Side-chain substitutions in a minibinder against a Kryptobacter tengchongensis sorting domain protein

A lone tyrosine is the only aromatic residue of this binding site, where it shares a set of strands with hydrophobic and charged side chains, next to a loop carrying two leucines. The target is the Por secretion system C-terminal sorting domain-containing protein of Kryptobacter tengchongensis, possibly just one domain of it. All structures and binding effects described here are computed, and none has been measured.

Target sequence: MTPVVTSIKDQKSEIFPKDFEINVYPNPFNSTTNINVFLPIDSFLKIEIYNLLGQKIHNLVDEKLTQGSHKFLFSPGAIASGVYILKVEVTSKDEKNLKLMRKIVLIK

Starting binder, 84 residues: SLVDETKRRLNGTFNFHAEVASPTLRRKLRRIRDDGLRLLRKNRGKSDSTLRRILASAQAKLATAWLPAYDAAQAAAGGSAANQ

This is the structural model for those sequences.
Amino acid sequence: MTPVVTSIKDQKSEIFPKDFEINVYPNPFNSTTNINVFLPIDSFLKIEIYNLLGQKIHNLVDEKLTQGSHKFLFSPGAIASGVYILKVEVTSKDEKNLKLMRKIVLIK
Amino acid sequence: SLVDETKRRLNGTFNFHAEVASPTLRRKLRRIRDDGLRLLRKNRGKSDSTLRRILASAQAKLATAWLPAYDAAQAAAGGSAANQ
């Protein structure tokens, strides 16, 4: 039996900053929406817009960003009202690929 | 060939929706894809418009399956409500 000295009670694992977050508002949107992203660490962020057939229609973000909050404006212009898919990929040296999709709805 | 192209496009739409799908949703998406592939094979040699219509129908079914299942799962978040 090897005693582990936890006498300090300060041995809880550190609580790290919040995990990756994404919020799209407004949704549905008429002409413009905000894509708000929180990066818990410096990361490469890719955000693309697809139609429901899986065809890419926009390349919105494709860059390395620092830890923290980032806001991107999406104004697709001359595309039809309908449902689209926001595909998000986040890569950092300490993270595996994070991949997710969000439904966004354009109502003109 | 057009049949090979439409099969490739159908698989592409399937792969896109399946990329983040749960195991349950993925099985449903696979059934829809397989049905579409079967129709494309059955109709090889038909006109371009016929094959493209079959492709479009299968792609729409994939998209429709993905959206309602995701929305329904979120709406039913009250799940194991009291196991009664």
């Amino acid at each position: 039996m090897t005693p582990v000295v936890t006498s300090i009670k300060d041995q809880k694992s550190e609580i790290f900053p919040k995990d990756f977050e994404i919020n799209v508002y407004p949704n549905p949107f008429n002409s413009t929406t905000n894509i708000n992203v929180f990066l818990p660490i410096d990361s490469f962020l890719k955000i693309e817009i697809y139609n429901l057939l899986g065809q890419k229609i926009h390349n919105l973000v494709d860059e390395k960003l620092t830890q923290g909050s980032h806001k991107f404006l999406f104004s697709p212009g001359a595309i039809a009202s309908g449902v689209y898919i926001l595909k998000v990929e986040v890569t950092s040296k300490d993270e595996k690929n994070l991949k997710l999709m969000r439904k966004i709805v354009l109502i003109k | 060939s057009l049949v090979d192209e439409t099969k490739r496009r159908l698989n592409g739409t399937f792969n896109f929706h399946a990329e983040v799908a749960s195991p349950t949703l993925r099985r449903k998406l696979r059934r829809i894809r397989d049905d579409g592939l079967r129709l494309l094979r059955k109709n090889r040699g038909k006109s371009d418009s016929t094959l493209r219509r079959i492709l479009a129908s299968a792609q729409a079914k994939l998209a429709t399956a993905w959206l309602p299942a995701y929305d329904a799962a979120q709406a039913a978040a009250g799940g194991s409500a009291a196991n009664q």

In the starting model, the binder's helix 1 sets Phe16 against that tyrosine, target Tyr50, while binder Thr13 and His17 hydrogen-bond to the backbone of the leucine loop. Helix 3 contributes Gln59, Ala63, Trp66, Leu67 and Asp71. All substitutions are in the binder, and each candidate is compared with the incumbent, the best design so far.

Leu67 to Val, in helix 3, leaves predicted binding about the same. Leucine touches target Leu52 and Lys103, whereas the shorter valine reaches only Lys103. Binder Asp71 also loses its salt bridge to that lysine, and binder Glu19 its packing against target Lys99 and Met101. These losses appear to cost little, but the starting design remains the incumbent.

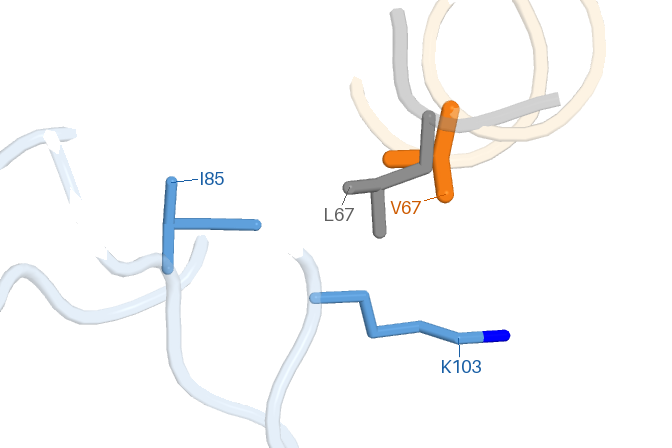
Leu67 to Val near target Ile85 and Lys103, with the old side chain gray, the new one orange and target residues blue. Each close-up shows one of several predicted models, with close polar atoms joined by dashes; the text goes by what most predictions agree on, which may be fewer bonds.

Phe16 to Arg, in helix 1, brings a large predicted loss. The phenyl ring lies against target Tyr50, Gly54, Ile85 and Met101, and with arginine the binder cannot be placed reliably. A charged group is probably costly to bury on so nonpolar a patch.

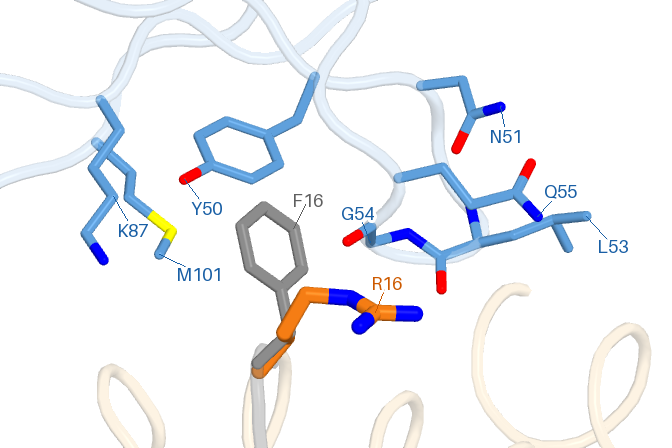
Phe16 to Arg, overlaid on the incumbent's pose, with target Tyr50, Gly54, Lys87 and Met101.

With Phe16 to Gln, the binder is predicted to bind far more weakly. No dependable complex emerges to show what replaces the ring's contacts. Glutamine is neutral, so arginine's charge is unlikely to be the whole explanation: both give up a broad hydrophobic face.

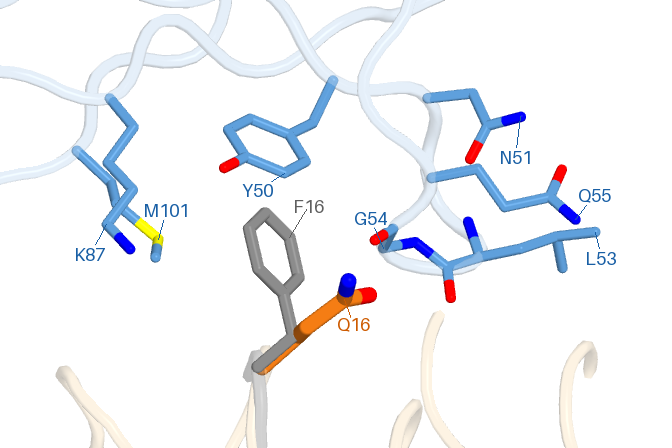
Phe16 to Gln, overlaid on the incumbent's pose, with target Tyr50, Gly54 and Met101.

Gln59 to Leu, in helix 3, gives a predicted loss. Either side chain rests against target Leu53, and elsewhere binder Glu19 loses touch with target Met101. Pairing two leucines looks chemically reasonable, and the contacts do not clearly explain the result.

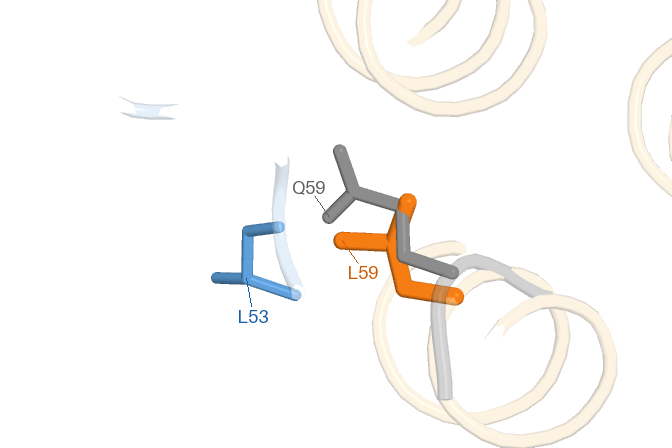
Gln59 to Leu beside target Leu53.

Combining Phe16 to Tyr with Glu19 to Ile produces a large predicted loss. In the incumbent, Glu19 forms salt bridges from helix 1 to target Lys87 and Lys99, while the candidate has no trustworthy bound arrangement. Isoleucine cannot pair with those charges, and tyrosine brings a hydroxyl to the hydrophobic patch. Either could be responsible.

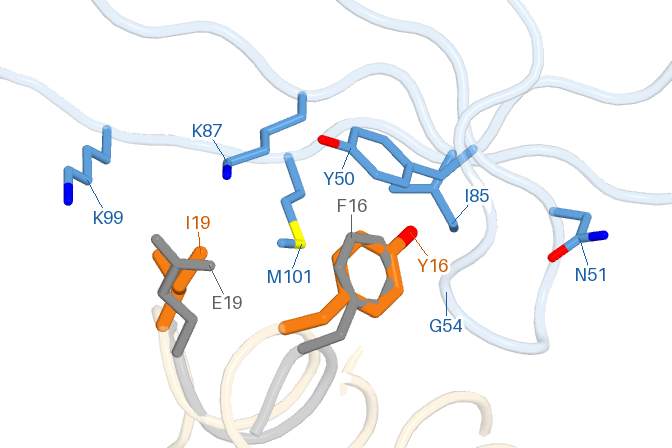
Phe16 to Tyr and Glu19 to Ile, with target Tyr50, Ile85, Lys87, Lys99 and Met101.

A candidate carrying Glu19 to Ile, Leu67 to Phe and Asp71 to Asn is predicted to bind far more weakly. Its position on the target is uncertain even though binder Phe16 is intact. It removes the acids that pair with target Lys87, Lys99 and Lys103 and adds bulk beside target Leu52, effects that cannot be separated here.

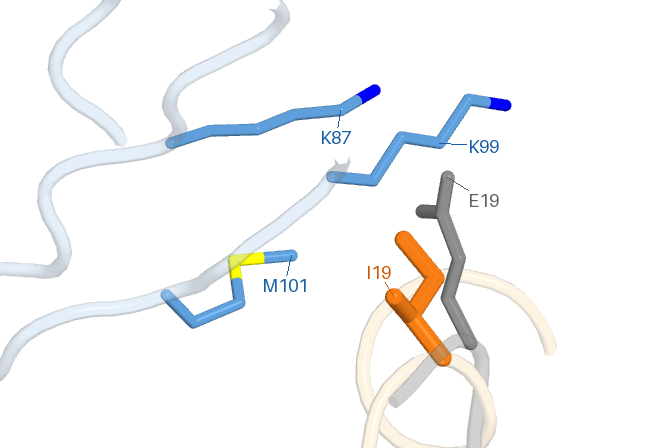
Glu19 to Ile with target Lys87, Lys99 and Met101.

Phe16 to Ala leads to a large predicted loss. The model finds no convincing way to dock the binder. Alanine adds neither charge nor polarity, so the likely cause is the missing ring, whose spread from target Tyr50 to Met101 a methyl group cannot match.

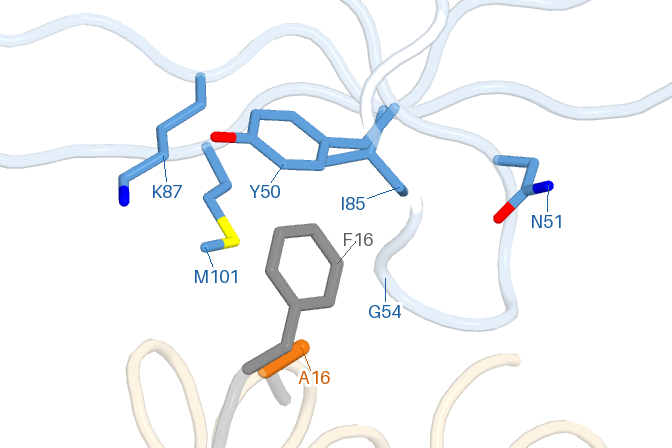
Phe16 to Ala, overlaid on the incumbent's pose, with target Tyr50, Ile85 and Met101.

Phe16 to Asn, Glu19 to Ile and Ala63 to Asp together give a large predicted loss. No reliable complex is obtained. Judging from the single substitutions, losing the ring might suffice, but this candidate also removes the acid facing target Lys87 and Lys99 and puts a charge where alanine meets target Leu52.

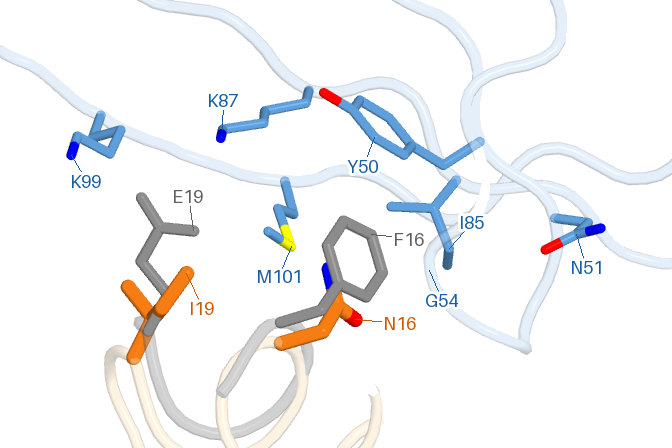
Phe16 to Asn and Glu19 to Ile, overlaid on the incumbent's pose, with target Tyr50, Ile85, Lys87 and Lys99.

Thr6 to Phe, His17 to Phe and Asn83 to Gln together give a predicted gain, and this candidate becomes the incumbent. Binder position 17 trades a hydrogen bond to the backbone of target Leu52 for packing against that residue, a natural role for a phenyl ring. Binder positions 6, in helix 1, and 83, in a loop, have no lasting target contact before or after. The pose moves, and binder Glu19 parts from target Met101. Phe17 is a plausible source of the gain, though it is not tested alone.

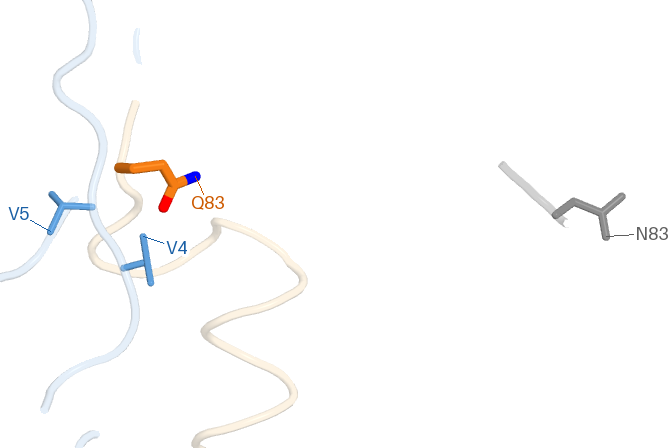
Asn83 to Gln, with the old binder overlaid on the new pose, near target Val4 and Val5.

With Ala73 to Glu, in helix 3, the binder is predicted to bind more tightly, and the substitution is carried forward. Neither residue contacts the target consistently at this stage. The binder resettles, and its loop residue Val20 gains contact with target Lys99, so the benefit may be indirect.

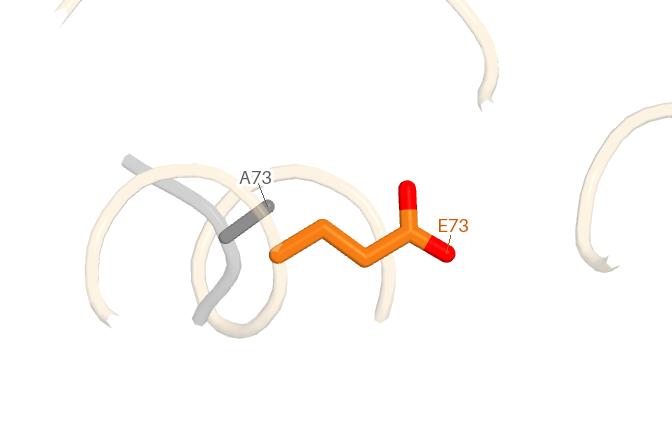
Ala73 to Glu, with no target residue near enough to be drawn.

Thr13 to Asp with Ala63 to Asp results in a large predicted loss. Thr13 leans on target Leu53 and hydrogen-bonds to its backbone, and Ala63 sits against target Leu52. With the aspartates, the bound position is unresolved. Carboxylates probably suit the leucine loop poorly, although the share of each is unknown.

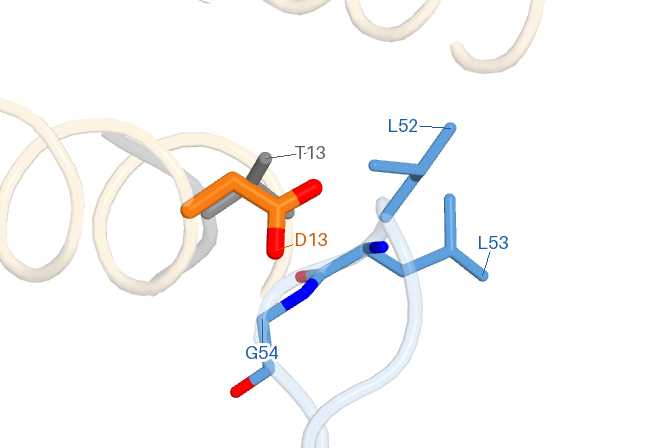
Thr13 to Asp, overlaid on the incumbent's pose, with target Leu52, Leu53 and Gly54.

Glu19 to Asp with Leu67 to Ile makes little difference to predicted binding, so the incumbent stays. In a shifted pose, the shorter acid keeps the salt bridges to target Lys87 and Lys99 and is no longer close to the like charge of target Glu89. Isoleucine touches target Leu52, where the incumbent's leucine touches Lys103. Preserving the chemistry at both positions may be why the pair is tolerated.

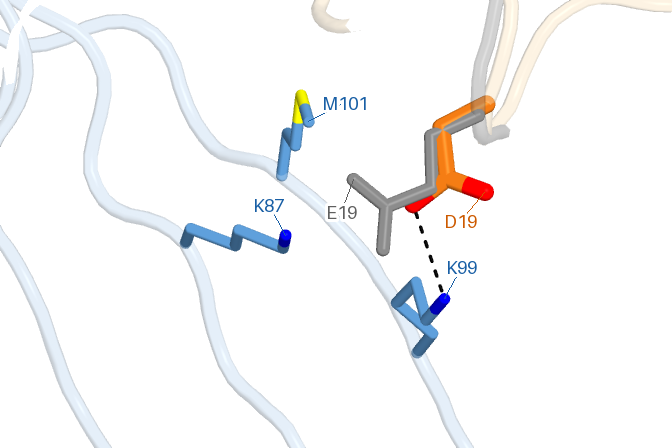
Glu19 to Asp with target Lys87, Lys99 and Met101.

Tyr70 to Trp, in helix 3, yields a predicted loss. In the incumbent, Tyr70 lies against target Met101 and hydrogen-bonds to its backbone. The larger tryptophan does both as well, so the contacts leave the loss unexplained.

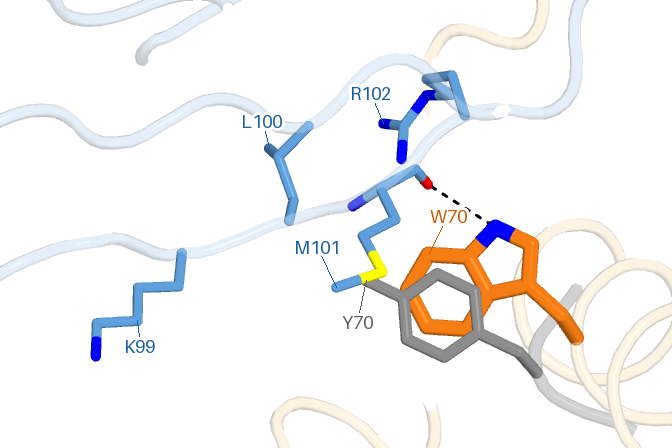
Tyr70 to Trp with target Lys99, Leu100, Met101 and Arg102.

Pro68 to Asn with Gln74 to Met brings a predicted gain, and both join the incumbent. Neither helix 3 position holds a persistent target contact, before or after. The pose changes, however, and binder Tyr70 leaves target Met101 to lie against Arg102 and Lys103, hydrogen-bonding to the lysine's backbone. Removing a proline may let the helix sit differently, but the two substitutions are not tested separately.

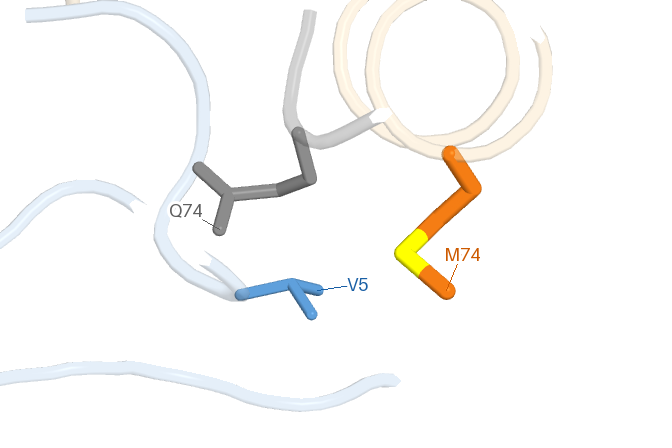
Gln74 to Met, with the old binder overlaid on the new pose, near target Val5.

Phe17 to Tyr, Met74 to Gln and Ser80 to Gly leave predicted binding essentially level and are not kept. The pose shifts, and tyrosine retains the contact with target Leu52 while adding a hydrogen bond to its backbone. Binder position 74 and loop position 80 still make no regular target contact. Met74 may therefore be dispensable, unless opposing effects cancel.

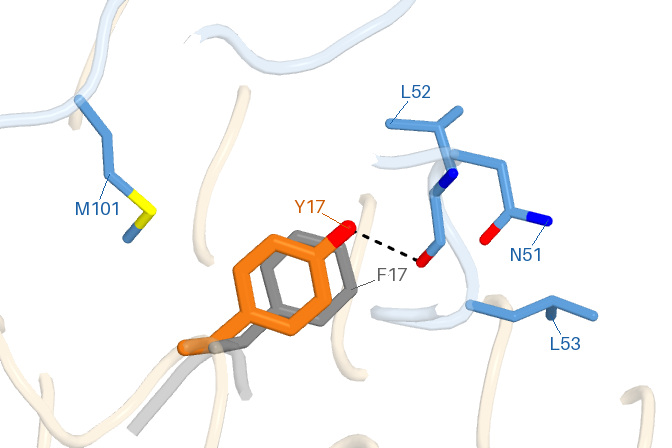
Phe17 to Tyr with target Asn51, Leu52, Leu53 and Met101.

A candidate with Thr13 to Ser, Phe17 to Gln and Leu67 to Tyr is predicted to bind far more weakly. It cannot be docked with confidence. The first two substitutions take nonpolar surface away from target Leu53 and Leu52, and the third puts a bulky ring where leucine fits among target Leu52, Val83 and Lys103. Any of them could contribute.

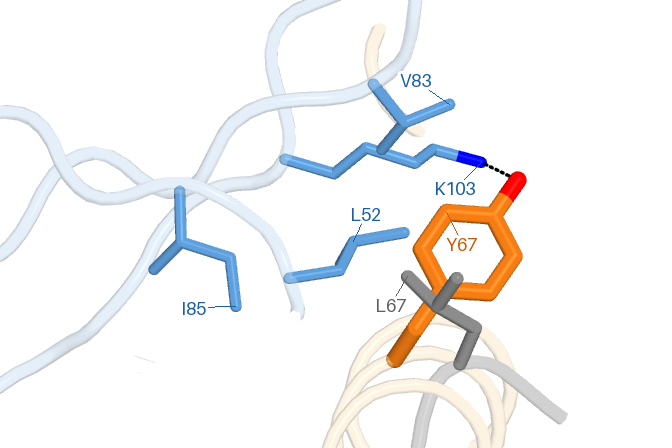
Leu67 to Tyr with target Leu52, Val83, Ile85 and Lys103.

Phe17 to Ile, Glu19 to Tyr and Ser22 to Trp cause a large predicted loss. The model settles on no credible complex. The candidate gives up the ring on target Leu52 and the acid facing target Lys87 and Lys99, and adds bulk at a binder loop position that had no stable target contact. Losing the salt bridges is one possible cause.

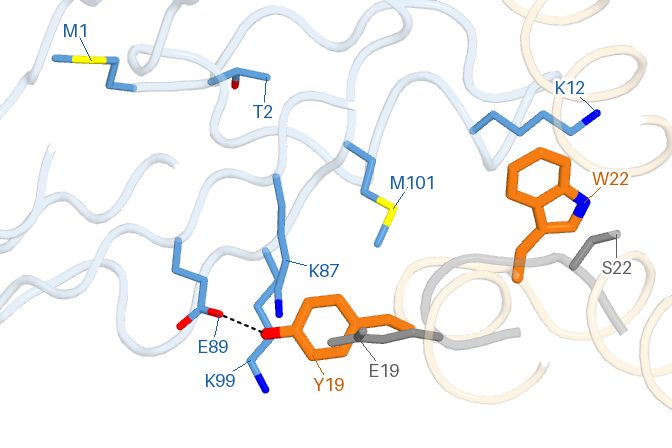
Glu19 to Tyr and Ser22 to Trp, with target Met1, Thr2, Lys87, Glu89 and Lys99.

The best design overall carries Thr6 to Phe, His17 to Phe, Pro68 to Asn, Ala73 to Glu, Gln74 to Met and Asn83 to Gln. It shows a large predicted gain over the start, and its interface is modelled with confidence.

Final sequence: SLVDEFKRRLNGTFNFFAEVASPTLRRKLRRIRDDGLRLLRKNRGKSDSTLRRILASAQAKLATAWLNAYDAEMAAAGGSAAQQ

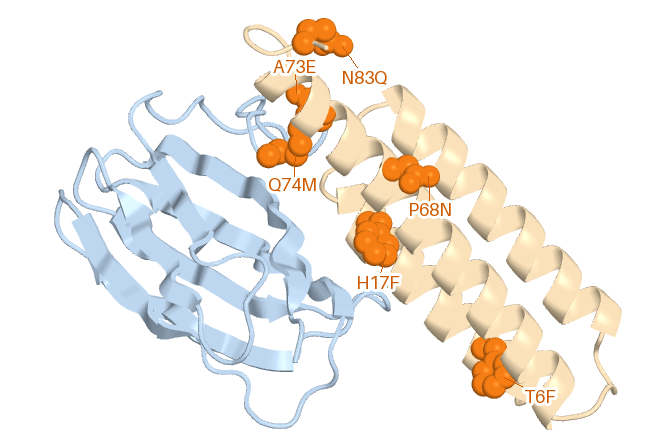
The final complex, with the target pale blue, the binder pale orange and side chains that differ from the start as orange spheres.

The predictions favor a hydrophobic center flanked by acids. Binder Phe16 covers target Tyr50, Gly54, Ile85 and Met101 and has the clearest support, since every single replacement brings a large predicted loss. Binder Trp66 and Val20, never varied, also meet target Met101. Around target Leu52 and Leu53, the favored binder has Thr13, phenylalanine or tyrosine at 17, Gln59, a small Ala63 and an aliphatic residue at 67, though much of this evidence comes from combined substitutions.

At the edges, the favored designs keep glutamate or aspartate at binder position 19 for target Lys87 and Lys99, and the final model pairs binder Asp71 with target Lys103. In helix 3 the predictions prefer tyrosine over tryptophan at 70, the pair Asn68 and Met74, and Glu73, which ends up touching target Thr2. They argue against small or polar replacements for binder Phe16 and against leucine at 59. Less certainly, they also disfavor acids beside the target's leucine loop, aromatic rings at binder position 67 and loss of the negative charge at binder position 19.